Q: The target is the ribosomal processing cysteine protease Prp from Phascolarctobacterium: MVSVDLFRNRQGMITGYKVSGHAGYSEEGSDIVCSAVSALTQAPLLGLEKHLKLNPSYVVNQEDGIFEVALNSAPTDLTEAILQTMIYGVESIARQCPQYVRIQEHRR

The starting antibody Fv is: VH: QVQLVQSGAEVKKPGASVKVSCKAFGYTFTKFAIHWVRQAPGQGLEWVGWINPKSGGTRYAQKFQGRVTMTRDTSISTAYMELSRLRSDDTAVYYCARGGKGMFYALGSWGQGTMVTVSS VL: DIQMTQSPSSVSASVGDRVTIACQASQYVIYLLNWYQQRPGKAPQLLIYAVILRQSGVPSRFSGSGSGTDFTLTINSLQPEDFATYYCQQDFIGRLTFGGGTKLEIK

Modelled complex:
């Protein structure tokens, strides 16, 4: 199971996210799901860093399969556009493959 | 402490095949991919492919597609790489290495390497 | 496949120097760029992963930086044990590509 945890502020804007675990590899297609979630959850860093010129923080624990991203600045309409696009993609995968992917939200 | 122990050196003639083994210790073998990387004498590192030990699923570098087969035996925590139709430019040290979990595949643990010499 | 170009191919430096090694990708790389150190006659060892993160036991004089297509390994205050060849490596959705290597000669 790959879990994607979203963190939002009181205004409902995304301030960070955490990806943990991995899809089970017991069935054909589970490697494809892991790859899709990987691409979707890592691509926002390019938009935030290269396009918006921001310095988001991230944590990688490859032994435990954990990837976590946090904005170091206040969310904007542009950071929301990047991060919400990721969420739509992950939600679509989770809806089609609920045994491999889940998404949860947390208010802060 | 993760450890990968490879089979011994091999000398082969052109046109033959070689099968290198990589036995894993100190972790759950089926939870991490095993990669194979080779290095010709005096040359850089070249990725050959990986195997998912749980599913048996593989991915090979395009250069090796059709000549390489990666397998595993989960009962003895061992991965294998077989390279067929050997040529002299396949002479190299062949390493197995373990990736990370999830989305990050940095090669954090390496075997000692297996020298494969292809000579006429 | 993504091609990784390292420069320089070799560099000579003195103990105590600061050395930088460049790695350039043929297209944008997501944050799966790693650096390895290989001492003569030894297997490679992971040095830096995810662009900036040091592997356990790696001295703080090693640092990584960069994003997109351009990445750098920096060694501050070079030590005699840093004589080795350094490789960058990227992972694009489970396909790995190594740079050509940079041989660091200490003089």
């Amino acid at each position: 199971m790959v879990s994607v945890d979203l963190f939002r502020n009181r205004q409902g804007m995304i301030t960070g996210y955490k990806v943990s675990g991995h899809a089970g590899y017991s069935e054909e297609g589970s490697d494809i799901v892991c790859s899709a979630v990987s691409a979707l959850t890592q691509a926002p860093l390019l938009g935030l860093e290269k396009h918006l010129k921001l310095n988001p923080s991230y944590v990688v624990n490859q032994e435990d399969g954990i990837f976590e991203v946090a904005l170091n600045s206040a969310p904007t309409d542009l950071t929301e556009a990047i991060l919400q696009t990721m969420i739509y993609g992950v939600e679509s995968i989770a809806r089609q493959c609920p045994q491999y992917v889940r998404i949860q939200e947390h208010r802060r | 402490q993760v450890q990968l122990v490879q089979s011994g050196a091999e000398v082969k003639k052109p046109g033959a095949s070689v099968k290198v083994s990589c036995k894993a210790f100190g972790y759950t073998f089926t939870k991490f991919a095993i990669h194979w990387v080779r290095q010709a004498p005096g040359q850089g590192l070249e990725w050959v492919g990986w195997i998912n030990p749980k599913s048996g699923g593989t991915r090979y570098a395009q250069k090796f597609q059709g000549r390489v087969t990666m397998t595993r035996d989960t009962s003895i925590s061992t991965a294998y790489m077989e390279l067929s139709r050997l040529r002299s430019d396949d002479t190299a040290v062949y390493y197995c290495a373990r990736g990370g979990k999830g989305m990050f595949y940095a090669l954090g643990s390496w075997g000692q390497g297996t020298m494969v010499t292809v000579s006429s | 496949d993504i091609q990784m170009t390292q420069s320089p191919s070799s560099v000579s430096a003195s103990v105590g120097d600061r050395v930088t090694i460049a790695c350039q990708a043929s297209q944008y790389v997501i944050y799966l760029l790693n650096w390895y150190q290989q001492r003569p006659g030894k297997a490679p060892q992971l040095l830096i992963y995810a662009v900036i993160l040091r592997q356990s036991g790696v001295p703080s004089r090693f640092s990584g930086s960069g994003s997109g297509t351009d990445f750098t390994l920096t060694i501050n205050s070079l030590q005699p044990e840093d004589f080795a060849t350094y490789y960058c490596q990227q992972d694009f959705i489970g396909r790995l590509t190594f740079g050509g290597g940079t041989k660091l000669e200490i003089k």

Where do they meet?

A: With each chain numbered sequentially, the light chain lies against helical target residues, including Gln42 and Leu46, and a strand carrying Tyr58 and Val60. The heavy chain's CDR-H3 reaches target Phe67 and the loop around Gln62 and Glu63. All structures here are modeled, and the binding effects estimated from them have not been tested experimentally.

Q: What does arginine in place of heavy Phe32, in CDR-H1, do?

A: Predicted affinity falls. Phenylalanine only grazes target Gln62 and Glu63, and the arginine cannot be placed reliably, so the contacts leave the loss unexplained.

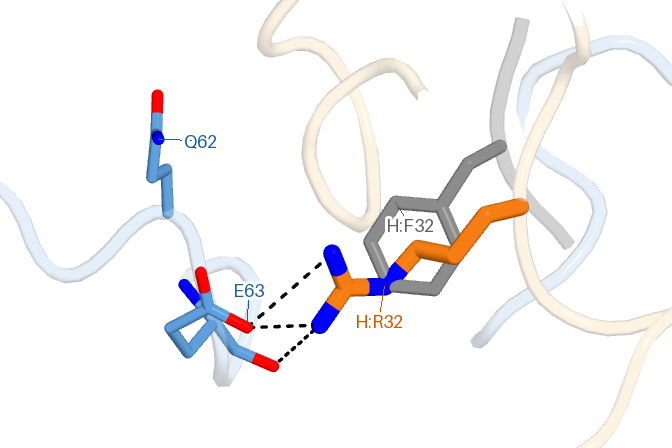
Arginine in place of heavy Phe32 near target Gln62 and Glu63, with the old side chain gray, the new orange and target residues blue. Dashes in these pictures mark polar contacts in a single prediction; the description keeps to bonds found in a majority of the models.

Q: And isoleucine in place of heavy Asn52, in CDR-H2?

A: Predicted affinity holds steady. A hydrogen bond to target Asp31 gives way to packing against Tyr25, perhaps an even trade. The starting design remains the baseline.

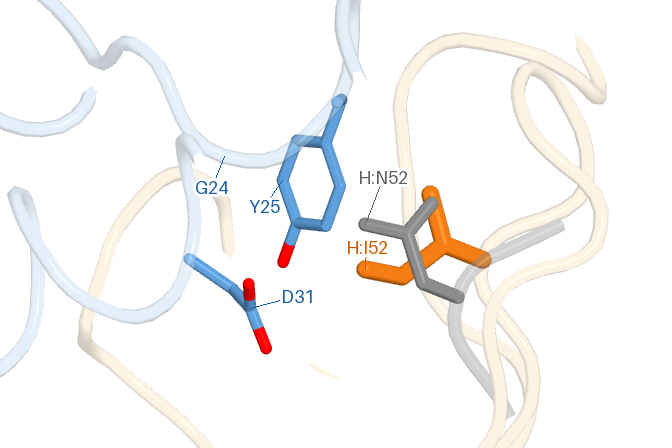
Isoleucine in place of heavy Asn52, with target Tyr25 and Asp31.

Q: What about arginine in place of light Ile52, in CDR-L2?

A: This is a predicted gain, and the mutant becomes the baseline. Arginine keeps isoleucine's contact with target Tyr58 while adding a salt bridge to Glu49 and a hydrogen bond to the Pro56 backbone. Its long, positively charged side chain appears to suit this acidic spot. Elsewhere, heavy Arg59 pairs with target Asp31, while heavy Lys54 leaves target Tyr25.

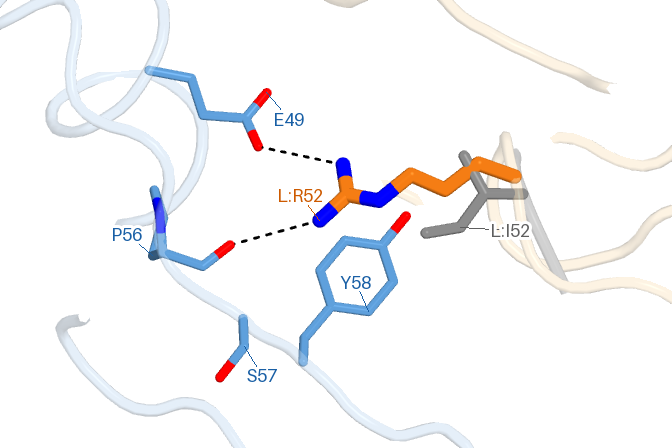
Arginine in place of light Ile52, with target Glu49, Pro56 and Tyr58.

Q: How does glutamine in place of heavy Phe104, in CDR-H3, fare?

A: The prediction stays level. The ring rests against target Val60, Gly65, Ile66 and Phe67, whereas glutamine keeps only Val60. Heavy Met103 picks up target Val37, which may compensate.

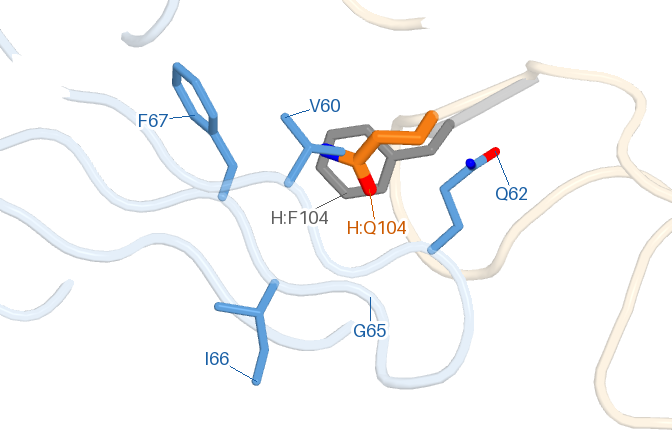
Glutamine in place of heavy Phe104, with target Val60 and Phe67.

Q: Suppose a mutant has tyrosine in place of heavy Lys101 and leucine in place of heavy Phe104?

A: There is no clear predicted difference. Tyrosine gives up target Glu63 and reaches Gly21, His22 and Gly65, while the smaller leucine loses Ile66 and Phe67. The hydrogen bond from heavy position 101 to target Gln62 survives, as it joins backbone to backbone.

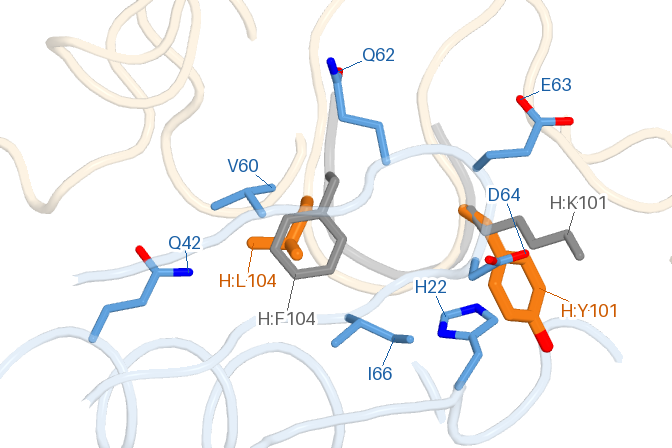
Tyrosine in place of heavy Lys101 and leucine in place of heavy Phe104, with target His22, Val60 and Gln62.

Q: What of arginine in place of heavy Tyr105, with proline in place of light Tyr31?

A: Predicted affinity is about the same. In CDR-H3, arginine brushes target Gln62, where tyrosine has no stable contact. In CDR-L1, proline touches target Gln42 and Leu45 but gives up Leu46, Tyr58 and the hydrogen bond to Glu49. The contacts do not explain why this costs so little.

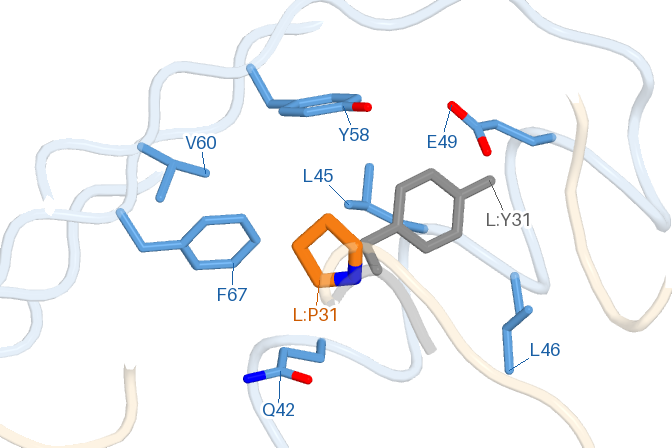
Proline in place of light Tyr31, with target Gln42, Leu45 and Glu49.

Q: And tyrosine in place of heavy Met103, in CDR-H3?

A: It is neutral in the predictions. Both side chains lie against target Ser38, and the ring also reaches Cys34 without evident benefit.

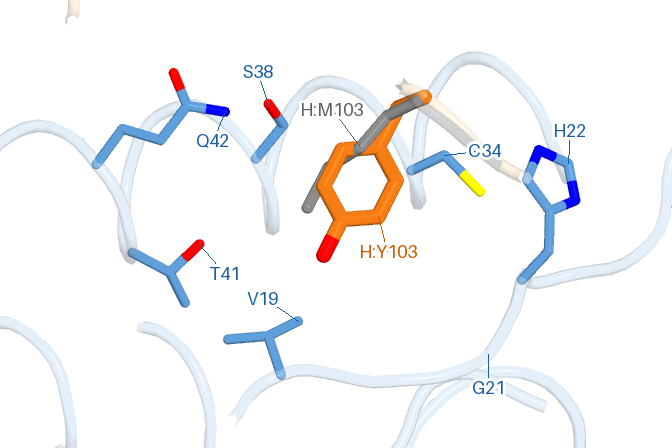
Tyrosine in place of heavy Met103, with target Cys34 and Ser38.

Q: What happens with leucine in place of light Ile30, in CDR-L1?

A: Predicted affinity rises sharply, making this the baseline. Both isomers contact target Ala39 and Gln42, so the local contacts do not explain the size of the gain. Moving the branch away from the backbone may let the light chain settle better: light Leu53 now reaches target Val59, and light Gln55 hydrogen-bonds to target Gln62, though light Ile93 leaves target Ser35.

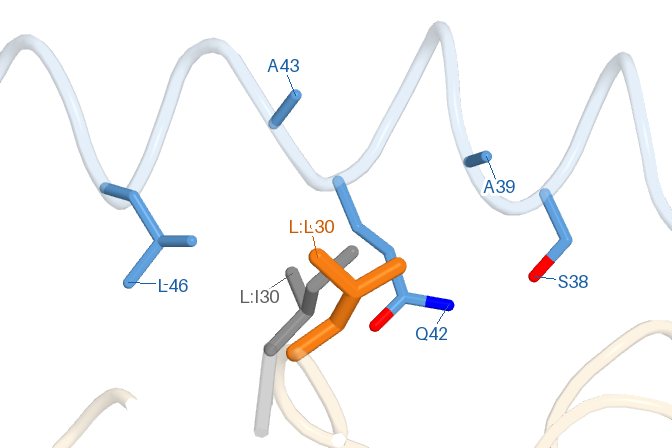
Leucine in place of light Ile30, with target Ala39 and Gln42.

Q: In that same loop, how about leucine in place of light Tyr28 and phenylalanine in place of light Tyr31?

A: The pair gives a predicted loss. Light Tyr28 rests on target Leu46, whereas leucine only skims Leu46 and Lys50. Phenylalanine, lacking a hydroxyl, loses the hydrogen bonds to target Glu49 and the Leu45 backbone. Either change could be responsible.

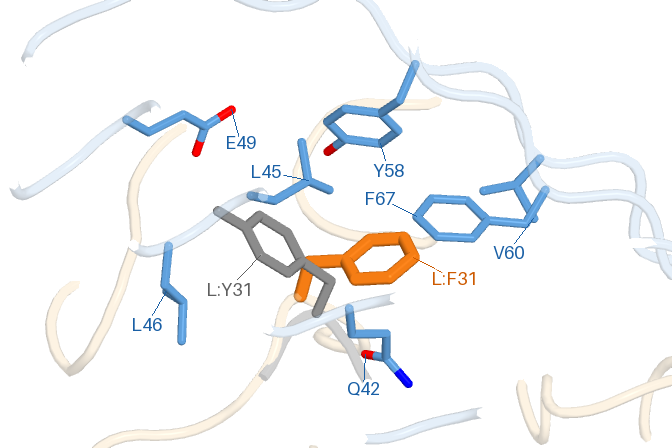
Phenylalanine in place of light Tyr31, with target Leu45, Glu49 and Tyr58.

Q: What does phenylalanine in place of heavy Met103 do?

A: Predicted binding is essentially unchanged. The ring keeps target Val19 and Ser38 and exchanges Gln42 and Phe67 for Val2, Cys34 and Val37. This largely nonpolar patch seems to accept either shape.

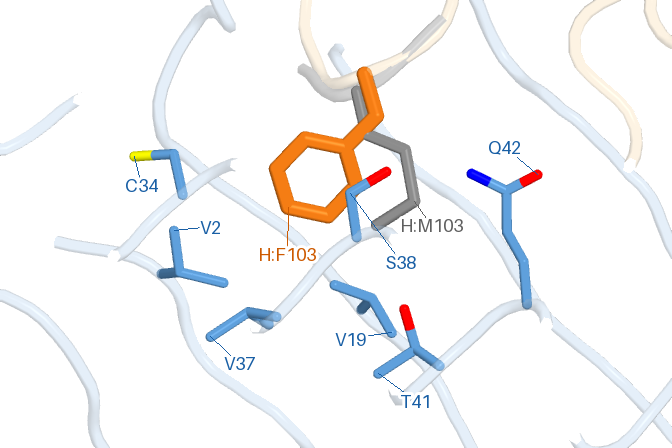
Phenylalanine in place of heavy Met103, with target Val19, Cys34 and Ser38.

Q: And phenylalanine in place of light Leu53, in CDR-L2?

A: Predicted affinity falls. Either residue covers target Tyr58, Val59 and Val60, but the bulkier ring may disturb its neighbors. Light Arg52 loses its salt bridge to target Glu49, and light Gln55 its hydrogen bond to target Gln62.

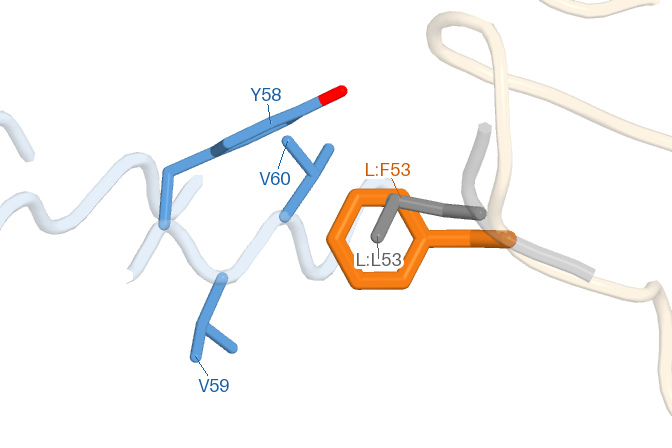
Phenylalanine in place of light Leu53, with target Tyr58, Val59 and Val60.

Q: What about phenylalanine in place of light Tyr31 on its own?

A: That brings a predicted loss. The ring still lies against the target helix, but the hydrogen bonds to target Glu49 and the Leu45 backbone vanish, and light Tyr28 slips off target Leu46. The hydroxyl probably matters in this baseline. Proline is tolerated here in the earlier paired mutant, so its value may depend on the surroundings.

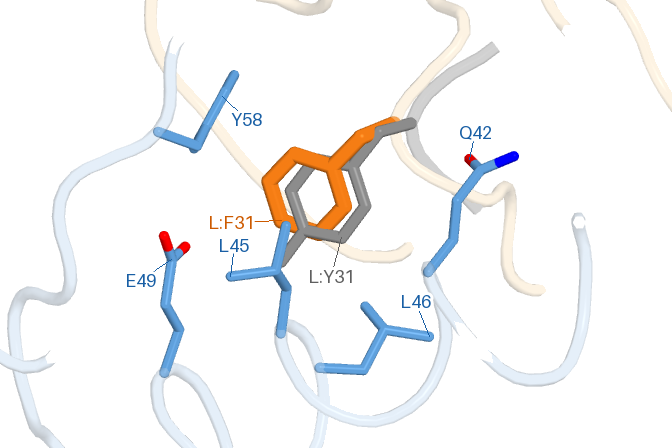
Phenylalanine in place of light Tyr31, with target Leu45, Leu46 and Glu49.

Q: How do glycine in place of heavy Lys101 and asparagine in place of light Leu32 fare?

A: Predicted affinity rises, and both changes enter the baseline. Glycine sheds lysine's contacts with target Glu63, Asp64 and Gly65 but keeps the backbone bond to Gln62. In CDR-L1, asparagine's amide hydrogen-bonds to target Gln42, which leucine merely touches. Hydrogen bonds also form from the heavy Ala106 backbone to target Gln62 and from light Tyr28 to target Lys50, while light Gln55 loses its own. Backbone freedom and a better polar match may both help, but their shares cannot be separated.

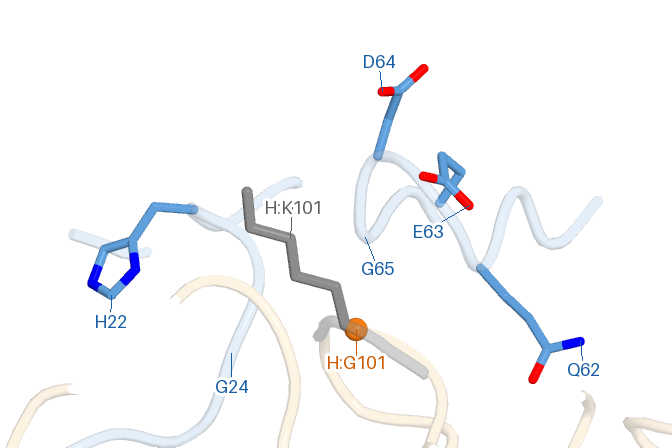
Glycine in place of heavy Lys101, with target Gln62, Glu63 and Asp64.

Q: What follows from asparagine in place of heavy Gly100, with alanine in place of light Leu30?

A: The result is a predicted loss. Asparagine hydrogen-bonds to target Gln62, which glycine hardly reaches, but heavy Ala106 loses its bond to that residue. Alanine keeps target Gln42 and falls short of Ala39, and light Tyr28 and Tyr31 both lose hydrogen bonding to the helix. Thinner packing, a disturbed CDR-H3 or both could be the cause.

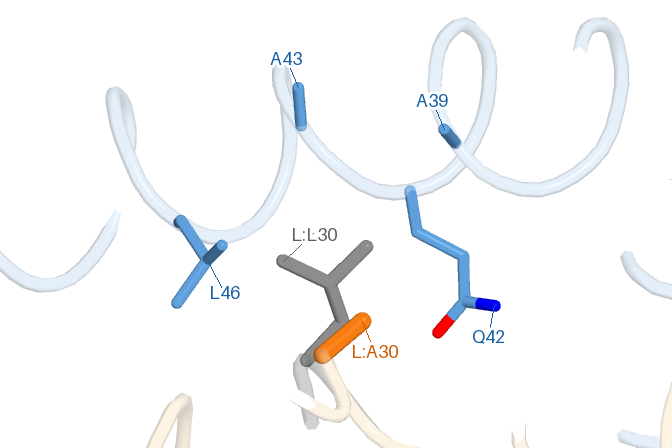
Alanine in place of light Leu30, with target Ala39 and Gln42.

Q: And phenylalanine in place of heavy Tyr105?

A: The prediction hardly moves. In this baseline either ring sits against target Tyr25, so the hydroxyl appears dispensable.

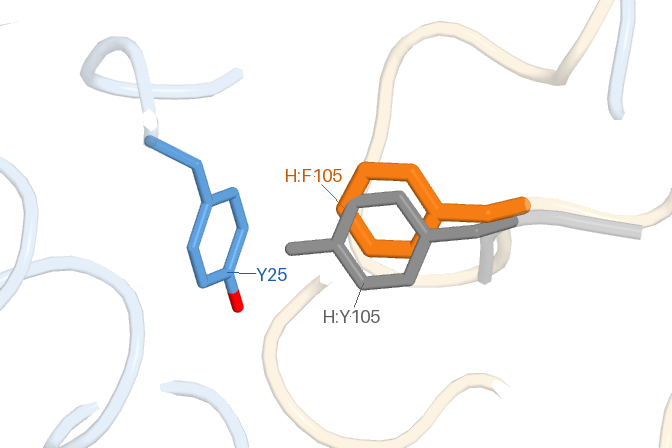
Phenylalanine in place of heavy Tyr105, with target Tyr25.

Q: What about phenylalanine in place of heavy Met103, plus glutamine in place of heavy Tyr105?

A: Predicted affinity stays near the baseline. Phenylalanine trades target Phe67 for Val2, Cys34 and Val37, while glutamine leaves Tyr25 and only grazes Gln62. The ring contact with target Tyr25 seems unnecessary in this combination.

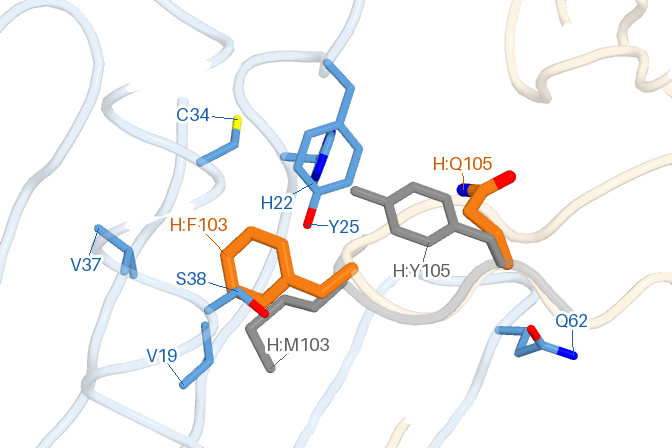
Phenylalanine in place of heavy Met103 and glutamine in place of heavy Tyr105, with target Tyr25, Val37 and Gln62.

Q: How does proline in place of heavy Ala33, in CDR-H1, compare?

A: It brings neither a predicted gain nor a loss. Both residues touch target Tyr25, and the loop apparently accommodates proline's stiffer backbone.

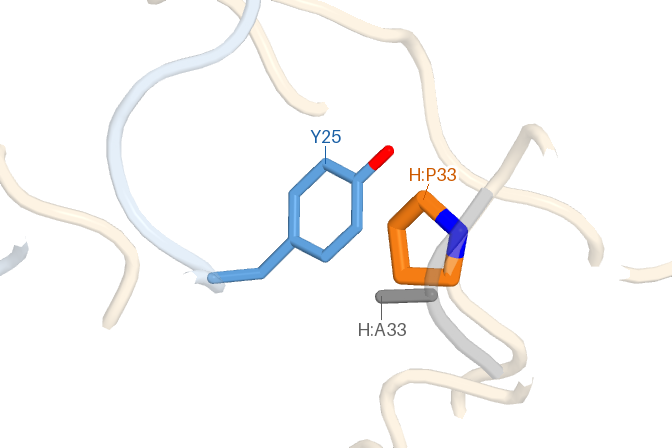
Proline in place of heavy Ala33, with target Tyr25.

Q: And phenylalanine in place of heavy Met103, with glutamine in place of light Leu53?

A: Predicted affinity is much the same. Phenylalanine again leaves target Phe67, reaching Val2, Ala23, Cys34 and Val37. Glutamine gives up target Val59 and Val60 but hydrogen-bonds to the Tyr58 backbone, which may offset the lost packing.

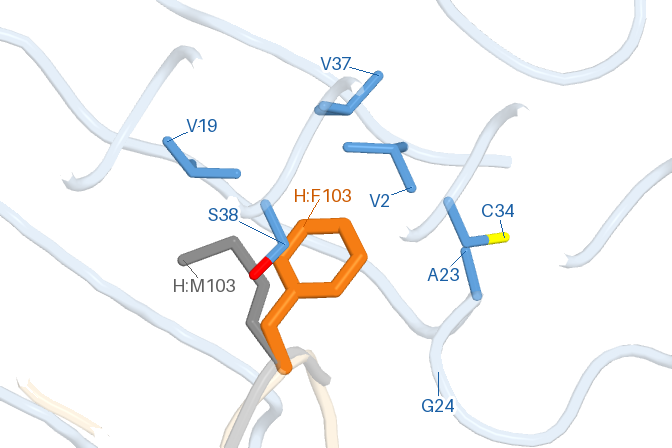
Phenylalanine in place of heavy Met103, with target Val2, Ala23 and Val37.

Q: Which design comes out best overall?

A: It combines light Leu30, Asn32 and Arg52 with heavy Gly101, for a large predicted gain over the start and a confidently modeled interface: VH: QVQLVQSGAEVKKPGASVKVSCKAFGYTFTKFAIHWVRQAPGQGLEWVGWINPKSGGTRYAQKFQGRVTMTRDTSISTAYMELSRLRSDDTAVYYCARGGGGMFYALGSWGQGTMVTVSS VL: DIQMTQSPSSVSASVGDRVTIACQASQYVLYNLNWYQQRPGKAPQLLIYAVRLRQSGVPSRFSGSGSGTDFTLTINSLQPEDFATYYCQQDFIGRLTFGGGTKLEIK

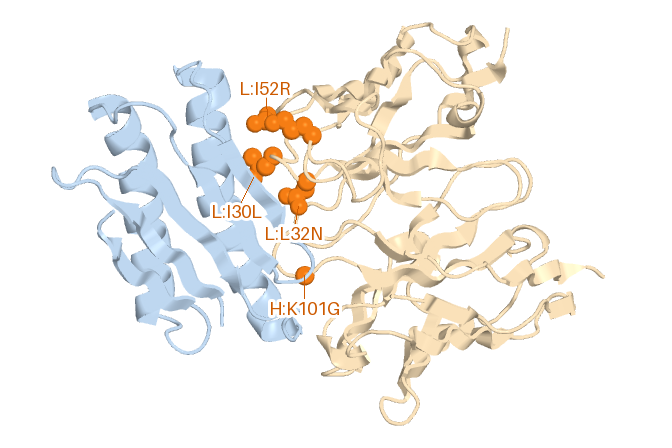
The whole final complex, with the target pale blue, the binder pale orange and side chains that differ from the start as orange spheres.

Q: So what does this target want from a binder?

A: The predictions favor a light chain closely fitted to the target's helix and neighboring strand. That means leucine at light 30 against target Ala39 and Gln42, with arginine at light 52 and tyrosine at light 31 both engaging target Glu49. Asparagine at light 32, bonded to target Gln42, is favored as a pair with glycine at heavy 101.

The heavy chain holds target Gln62 through backbone hydrogen bonds, while heavy Arg98 and Arg59 form salt bridges with target Glu63 and Asp31, respectively. Heavy positions 103 to 105 supply packing but tolerate several side chains without a predicted gain.

The predictions argue against phenylalanine at light 31 or 53, arginine at heavy 32, and alanine at light 30 combined with asparagine at heavy 100.